A binder for this site on the large ribosomal subunit protein uL30 of Thermoplasma volcanium has to reconcile two kinds of chemistry: exposed nonpolar side chains, which favor burial, lie among charged ones, which are costly to bury without a partner. All structures and binding outcomes described here are computed, not measured.

Target sequence: MLAVIRIRGRTGIKQDIEDTAHLLRLNRINHLVLLQEDAVTKGMLQKVKDYVTWGEIDVDTLEVLLKNRCLFKGRRKLTEEELKDVTGFGSYRDLAKALVDGKIKFSEINDVVPVIRLNPPYKGYEAIKTSYRNGGSAGYRGKDINNLIRRMIIPGVDLNGQREN

Starting nanobody sequence: AVQLQASGGGFVQPGGSLRLSCAASGFTISNYDMGWFRQAPGKEREFVSAIAASGRTTYYADSVKGRFTISRDNSKNTVYLQMNSLRAEDTATYYCAAWDDDPTDIDWGLEYWGQGTQVTVSS

Residues are numbered sequentially along each chain, not by an antibody scheme. Every mutation is in the binder, and each design is compared with the running best, initially the starting nanobody.

The first design, D33T/Y59W/D100I, ranks lower. Originally, D33 in CDR1 lies against target H22 and L23, Y59 in CDR2 hydrogen-bonds to target T20 amid nonpolar contacts, and the backbone of D100 in CDR3 bonds to target R25. The variant cannot be placed reliably, and no single mutation can be blamed.

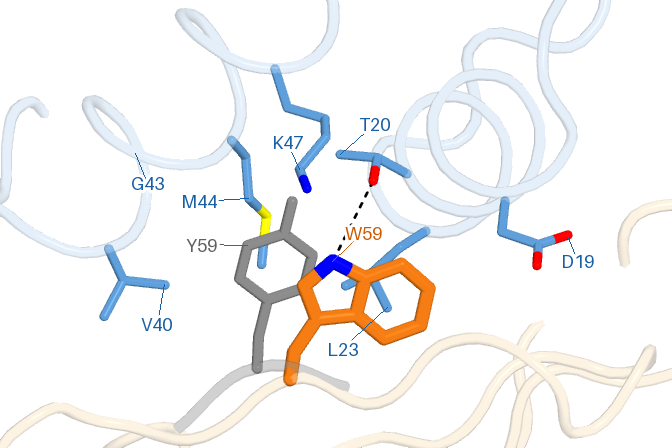
Y59W with target T20, L23, V40 and M44; close-ups show the old side chain in gray, the new in orange and target residues in blue. These views use one predicted model apiece and draw its polar contacts as dashes; the discussion ignores those that don't recur across predictions.

With G109V, computed binding is essentially unchanged. This CDR3 position trades a backbone hydrogen bond to target R25 for contact with target P114 and V115. Neighboring binder residues gain a salt bridge but lose packing, so the changes may cancel. Glycine stays.

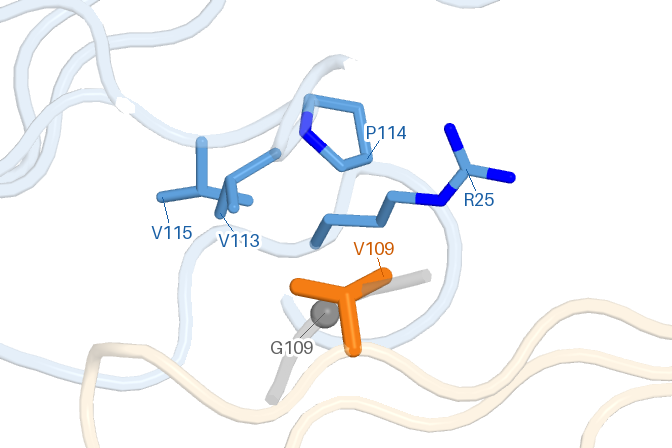
G109V beside target R25, V113, P114 and V115.

D33W/Y59F is predicted to impair binding. Phenylalanine lacks the hydroxyl that Y59 offers target T20, and tryptophan puts a large ring where D33 bonds to the backbone of target L23. Either could be costly, but no dependable model shows the new contacts.

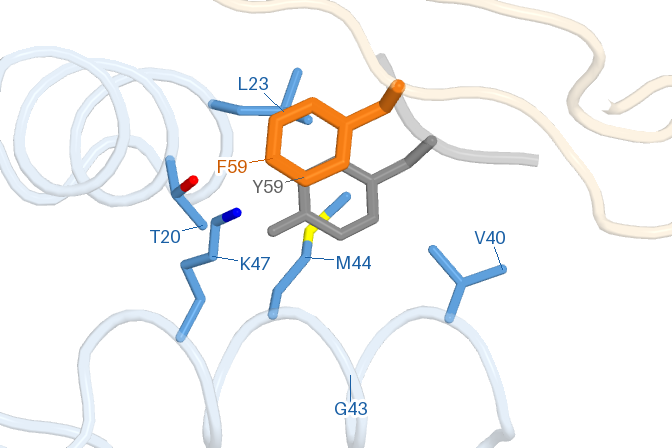
Y59F among target T20, L23, V40 and M44.

S54Y weakens the modelled interaction. The small CDR2 serine hydrogen-bonds to target D19. Tyrosine carries its hydroxyl much farther out and plausibly cannot fit the same arrangement, although its placement is uncertain.

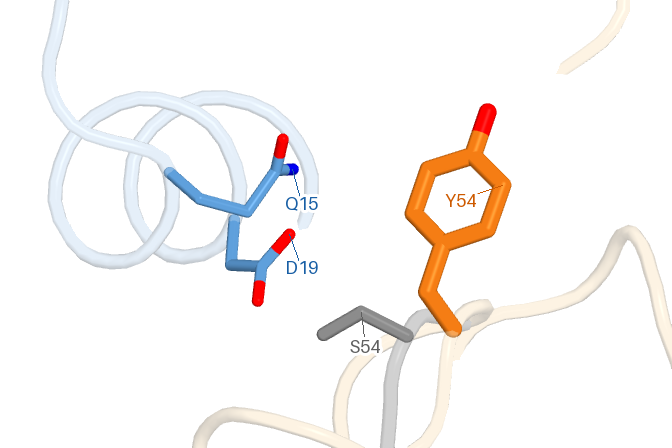
S54Y near target Q15 and D19.

On D101P, computed binding goes up sharply. The CDR3 aspartate hydrogen-bonds to target H22, whereas proline bonds through its backbone to target N27; binder D33 also loses its packing against target H22. The benefit may come from removing a partly buried charge or from a more suitable loop shape. This design becomes the running best.

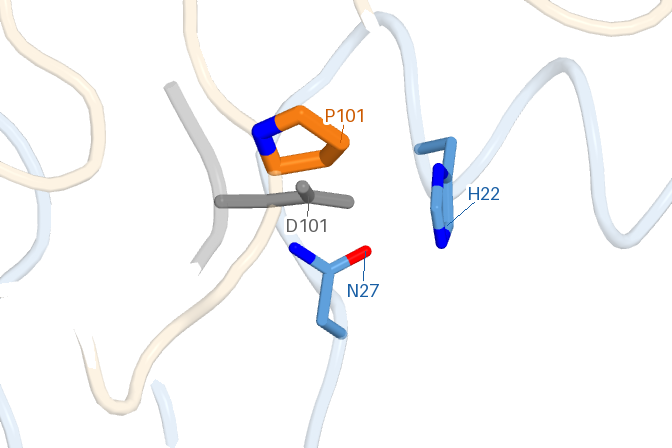
D101P with target H22 and N27.

Adding D33N/I106P has a positive predicted effect. N33 keeps the contact with target L23 and bonds to the backbone of target H22, consistent with an amide's ability to donate a hydrogen bond. In CDR3, position 106 moves its contact from target G74 to R75. Elsewhere, binder W99 gains a bond to the target L23 backbone, and binder D102 a salt bridge with target R28, while some other loop contacts lapse. Both mutations are kept, their separate shares unknown.

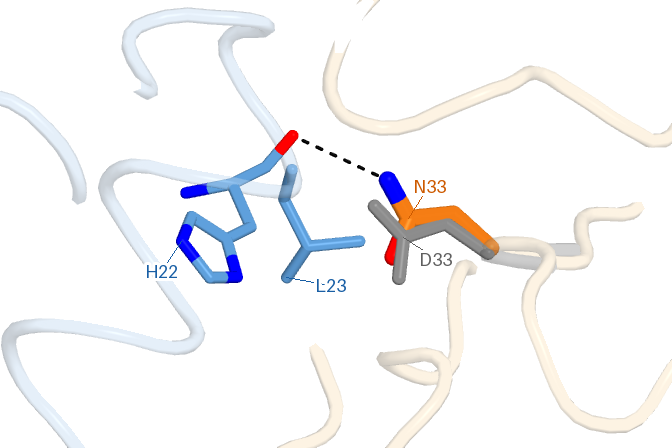
D33N beside target H22 and L23.

W99Y/T104R lowers computed binding. Tyrosine still rests on target R25 but loses the tryptophan's bond to the target L23 backbone. T104 engages target R75, V115 and R117, whereas arginine only grazes the first of these, perhaps repelled by the basic surface. The salt bridge from binder D102 to target R28 also disappears. Either CDR3 mutation could be responsible.

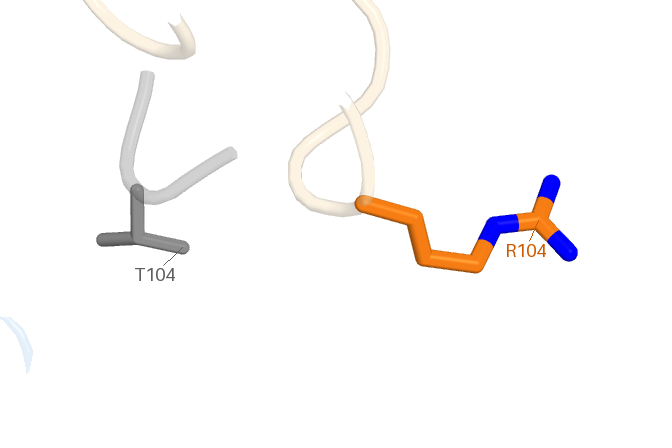
T104R, with the old binder superimposed on the new pose.

L110K is predicted to improve binding and is carried forward. Neither side chain at this CDR3 position contacts the target consistently. The adjacent binder E111 gains a hydrogen bond to target S107, so the effect may be indirect; direct contacts do not explain it.

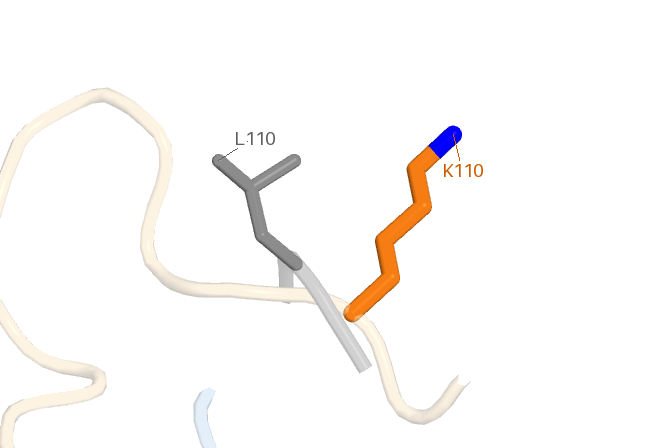
L110K, with no target residue near enough to draw.

I51Y/R56L ranks far lower. In CDR2, R56 hydrogen-bonds to target Q15 and forms a salt bridge with target D19, neither of which leucine's side chain can do. I51 only brushes target L23, but a tyrosine there might distort the loop. No reliable pose emerges to distinguish these explanations.

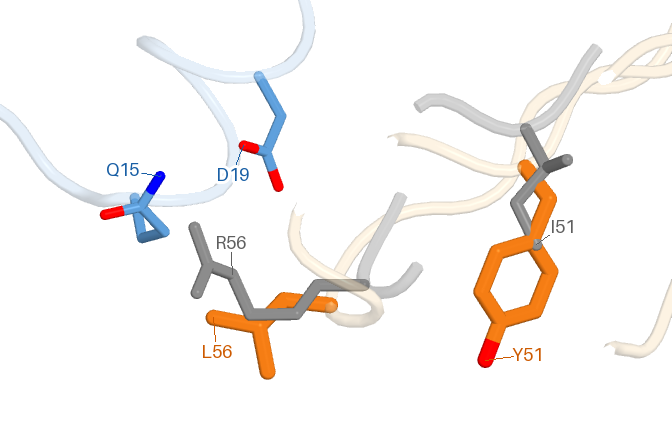
I51Y/R56L with target Q15 and D19.

With S54T/D100G/G109V, the modelled interaction gets stronger. T54 preserves the hydrogen bond to target D19 and adds packing against it. G100 removes a carboxylate that scarcely reaches target R25, and V109 settles against target R25, P114 and V115, where glycine now has no stable contact. The binder shifts: its D102 and D105 pair with target R75 and its framework R45 backbone bonds to target K105, while bonds to target Q15 and N27 are lost. Since G109V alone is neutral in the starting design, any benefit from it probably depends on context. All three mutations enter the running best.

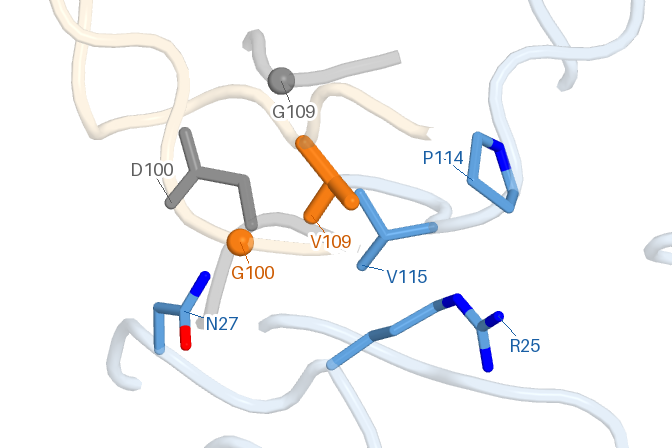
G109V and D100G near target R25, N27, P114 and V115, with the old binder superimposed on the new pose.

The predicted effect of N33D/D107Y/V109Y is strongly negative. Y107 exchanges a salt bridge with target R28 for contacts with target R75 and R117, Y109 meets the same residues as valine, and D33 returns a charge beside target H22 and L23. Meanwhile, binder W108 loses target L71 and R75, and binder D102 loses its salt bridge to the latter. The two added rings may displace CDR3, though no mutation is isolated.

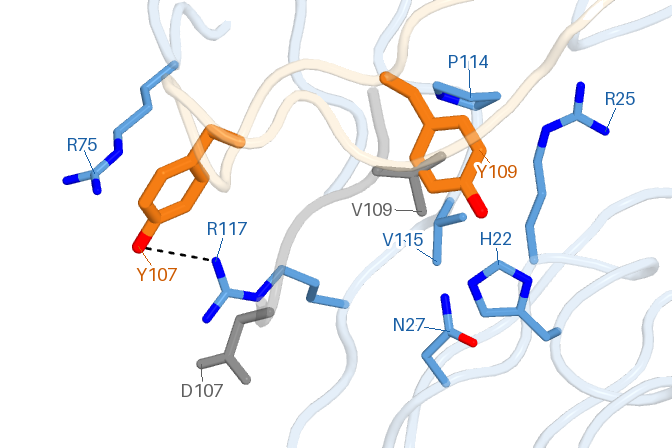
V109Y and D107Y amid target R25, R75, P114, V115 and R117.

D105E leaves the ranking about level. The longer CDR3 acid retains the salt bridge with target R75 and adds packing there, while binder V109 slips off target P114. Either length appears acceptable, and aspartate is retained.

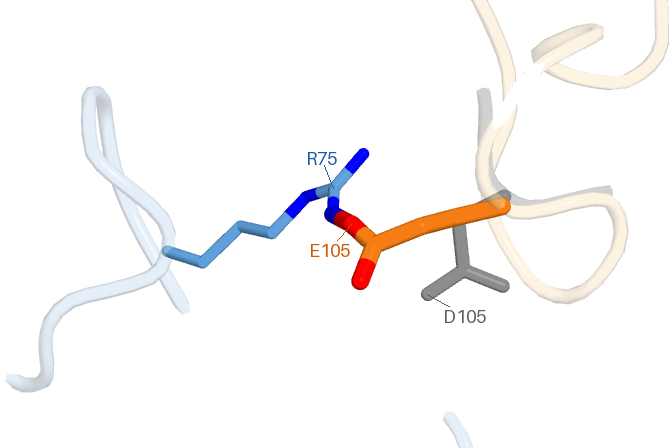
D105E next to target R75.

D107N makes little difference to computed binding. The neutral amide gives up the salt bridge with target R28 and finds no lasting substitute, suggesting that this ion pair contributes little net energy. The running best stands.

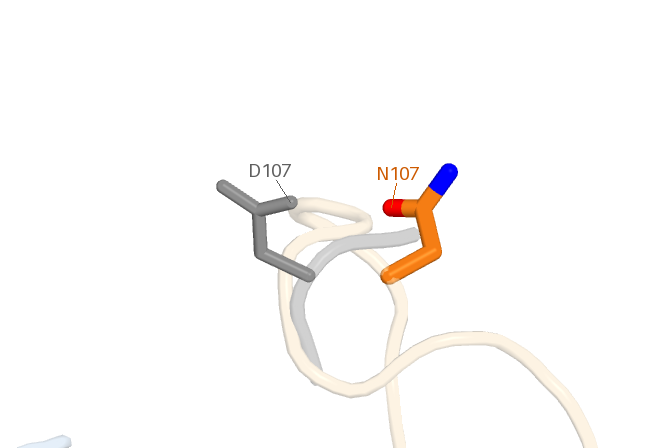
D107N, with the old binder overlaid on the new pose.

T54S/P101V/V109I ranks about the same and is not adopted. Serine keeps the bond to target D19, valine sits more closely against target N27 than proline does, and isoleucine holds target R25 and V115 but not P114. Unless opposing effects cancel, proline's ring is not essential at 101, and the earlier gain may owe more to removing aspartate.

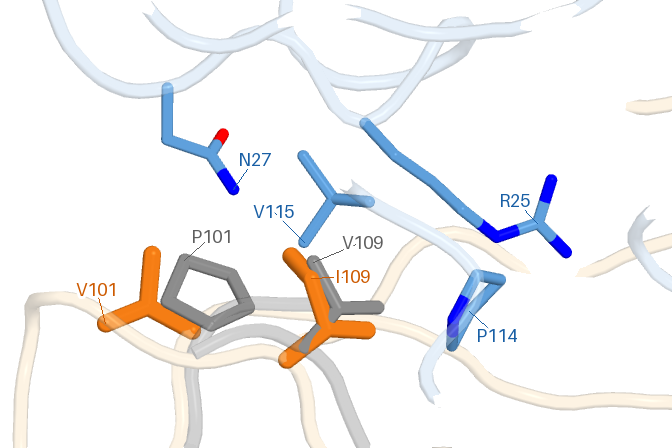
V109I and P101V with target R25, N27, P114 and V115.

For Y59W alone, the predicted effect is neutral, and tyrosine stays. The indole still hydrogen-bonds to target T20 and covers target M44, exchanging target L23 for G43 and K47. This tolerance hints that the first design suffers from its other mutations, although the backgrounds differ.

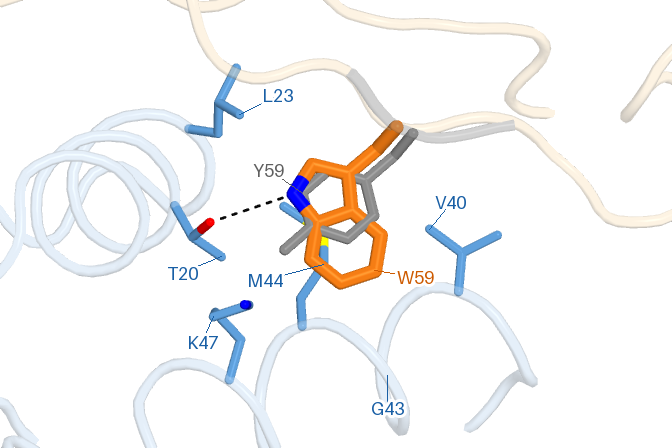
Y59W with target T20, L23, G43, M44 and K47.

With A50R/P101L, computed binding goes down steeply. A50 in CDR2 makes only slight contact with target L23, as P101 does with target N27. A long, charged arginine may fit poorly by the nonpolar target L23 and M44, but the variant has no trustworthy pose, and the new leucine may also contribute.

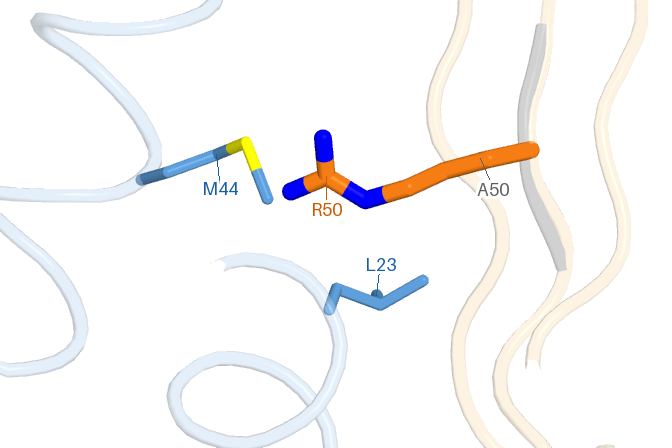
A50R near target L23 and M44, with the variant overlaid on the earlier design's pose.

The best design overall carries D33N/S54T/D100G/D101P/I106P/G109V/L110K. It ranks far higher than the start, and its interface is predicted with confidence.

Final sequence: AVQLQASGGGFVQPGGSLRLSCAASGFTISNYNMGWFRQAPGKEREFVSAIAATGRTTYYADSVKGRFTISRDNSKNTVYLQMNSLRAEDTATYYCAAWGPDPTDPDWVKEYWGQGTQVTVSS

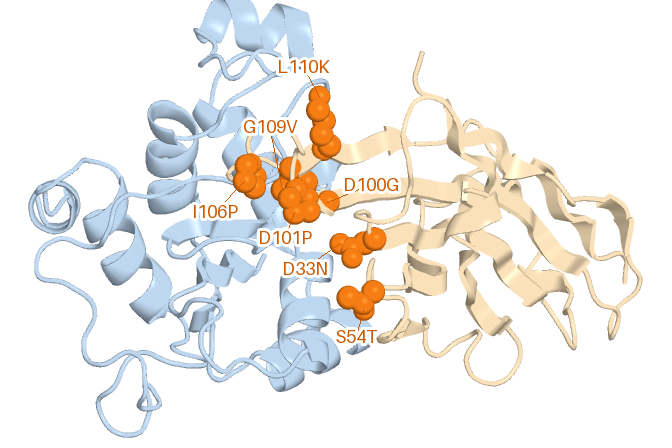
The whole final complex, with the target pale blue, the binder pale orange and side chains that differ from the start as orange spheres.

On the target's helical surface, the predictions favor small hydroxyl side chains at binder 54 and 57 for target D19, an aromatic hydrogen-bond donor at 59 for target T20 and M44, and binder F47 against target V40. Binder N33 and W99 supply bonds to the backbone of target H22 and L23. Toward the target's loops, they favor uncharged proline or valine at binder 101, acids at 102 and 105 facing target R75, tryptophan at 108 across target L71, R75, V113 and R117, and a branched aliphatic residue at 109 against target R25 and V115. Lysine is preferred to leucine at binder 110, while the charge at 107 appears dispensable. The predictions disfavor tyrosine at binder 54 and, on the weaker evidence of combined mutations, large side chains at 33, 50 and 51, loss of arginine at 56, arginine at 104 and paired tyrosines at 107 and 109.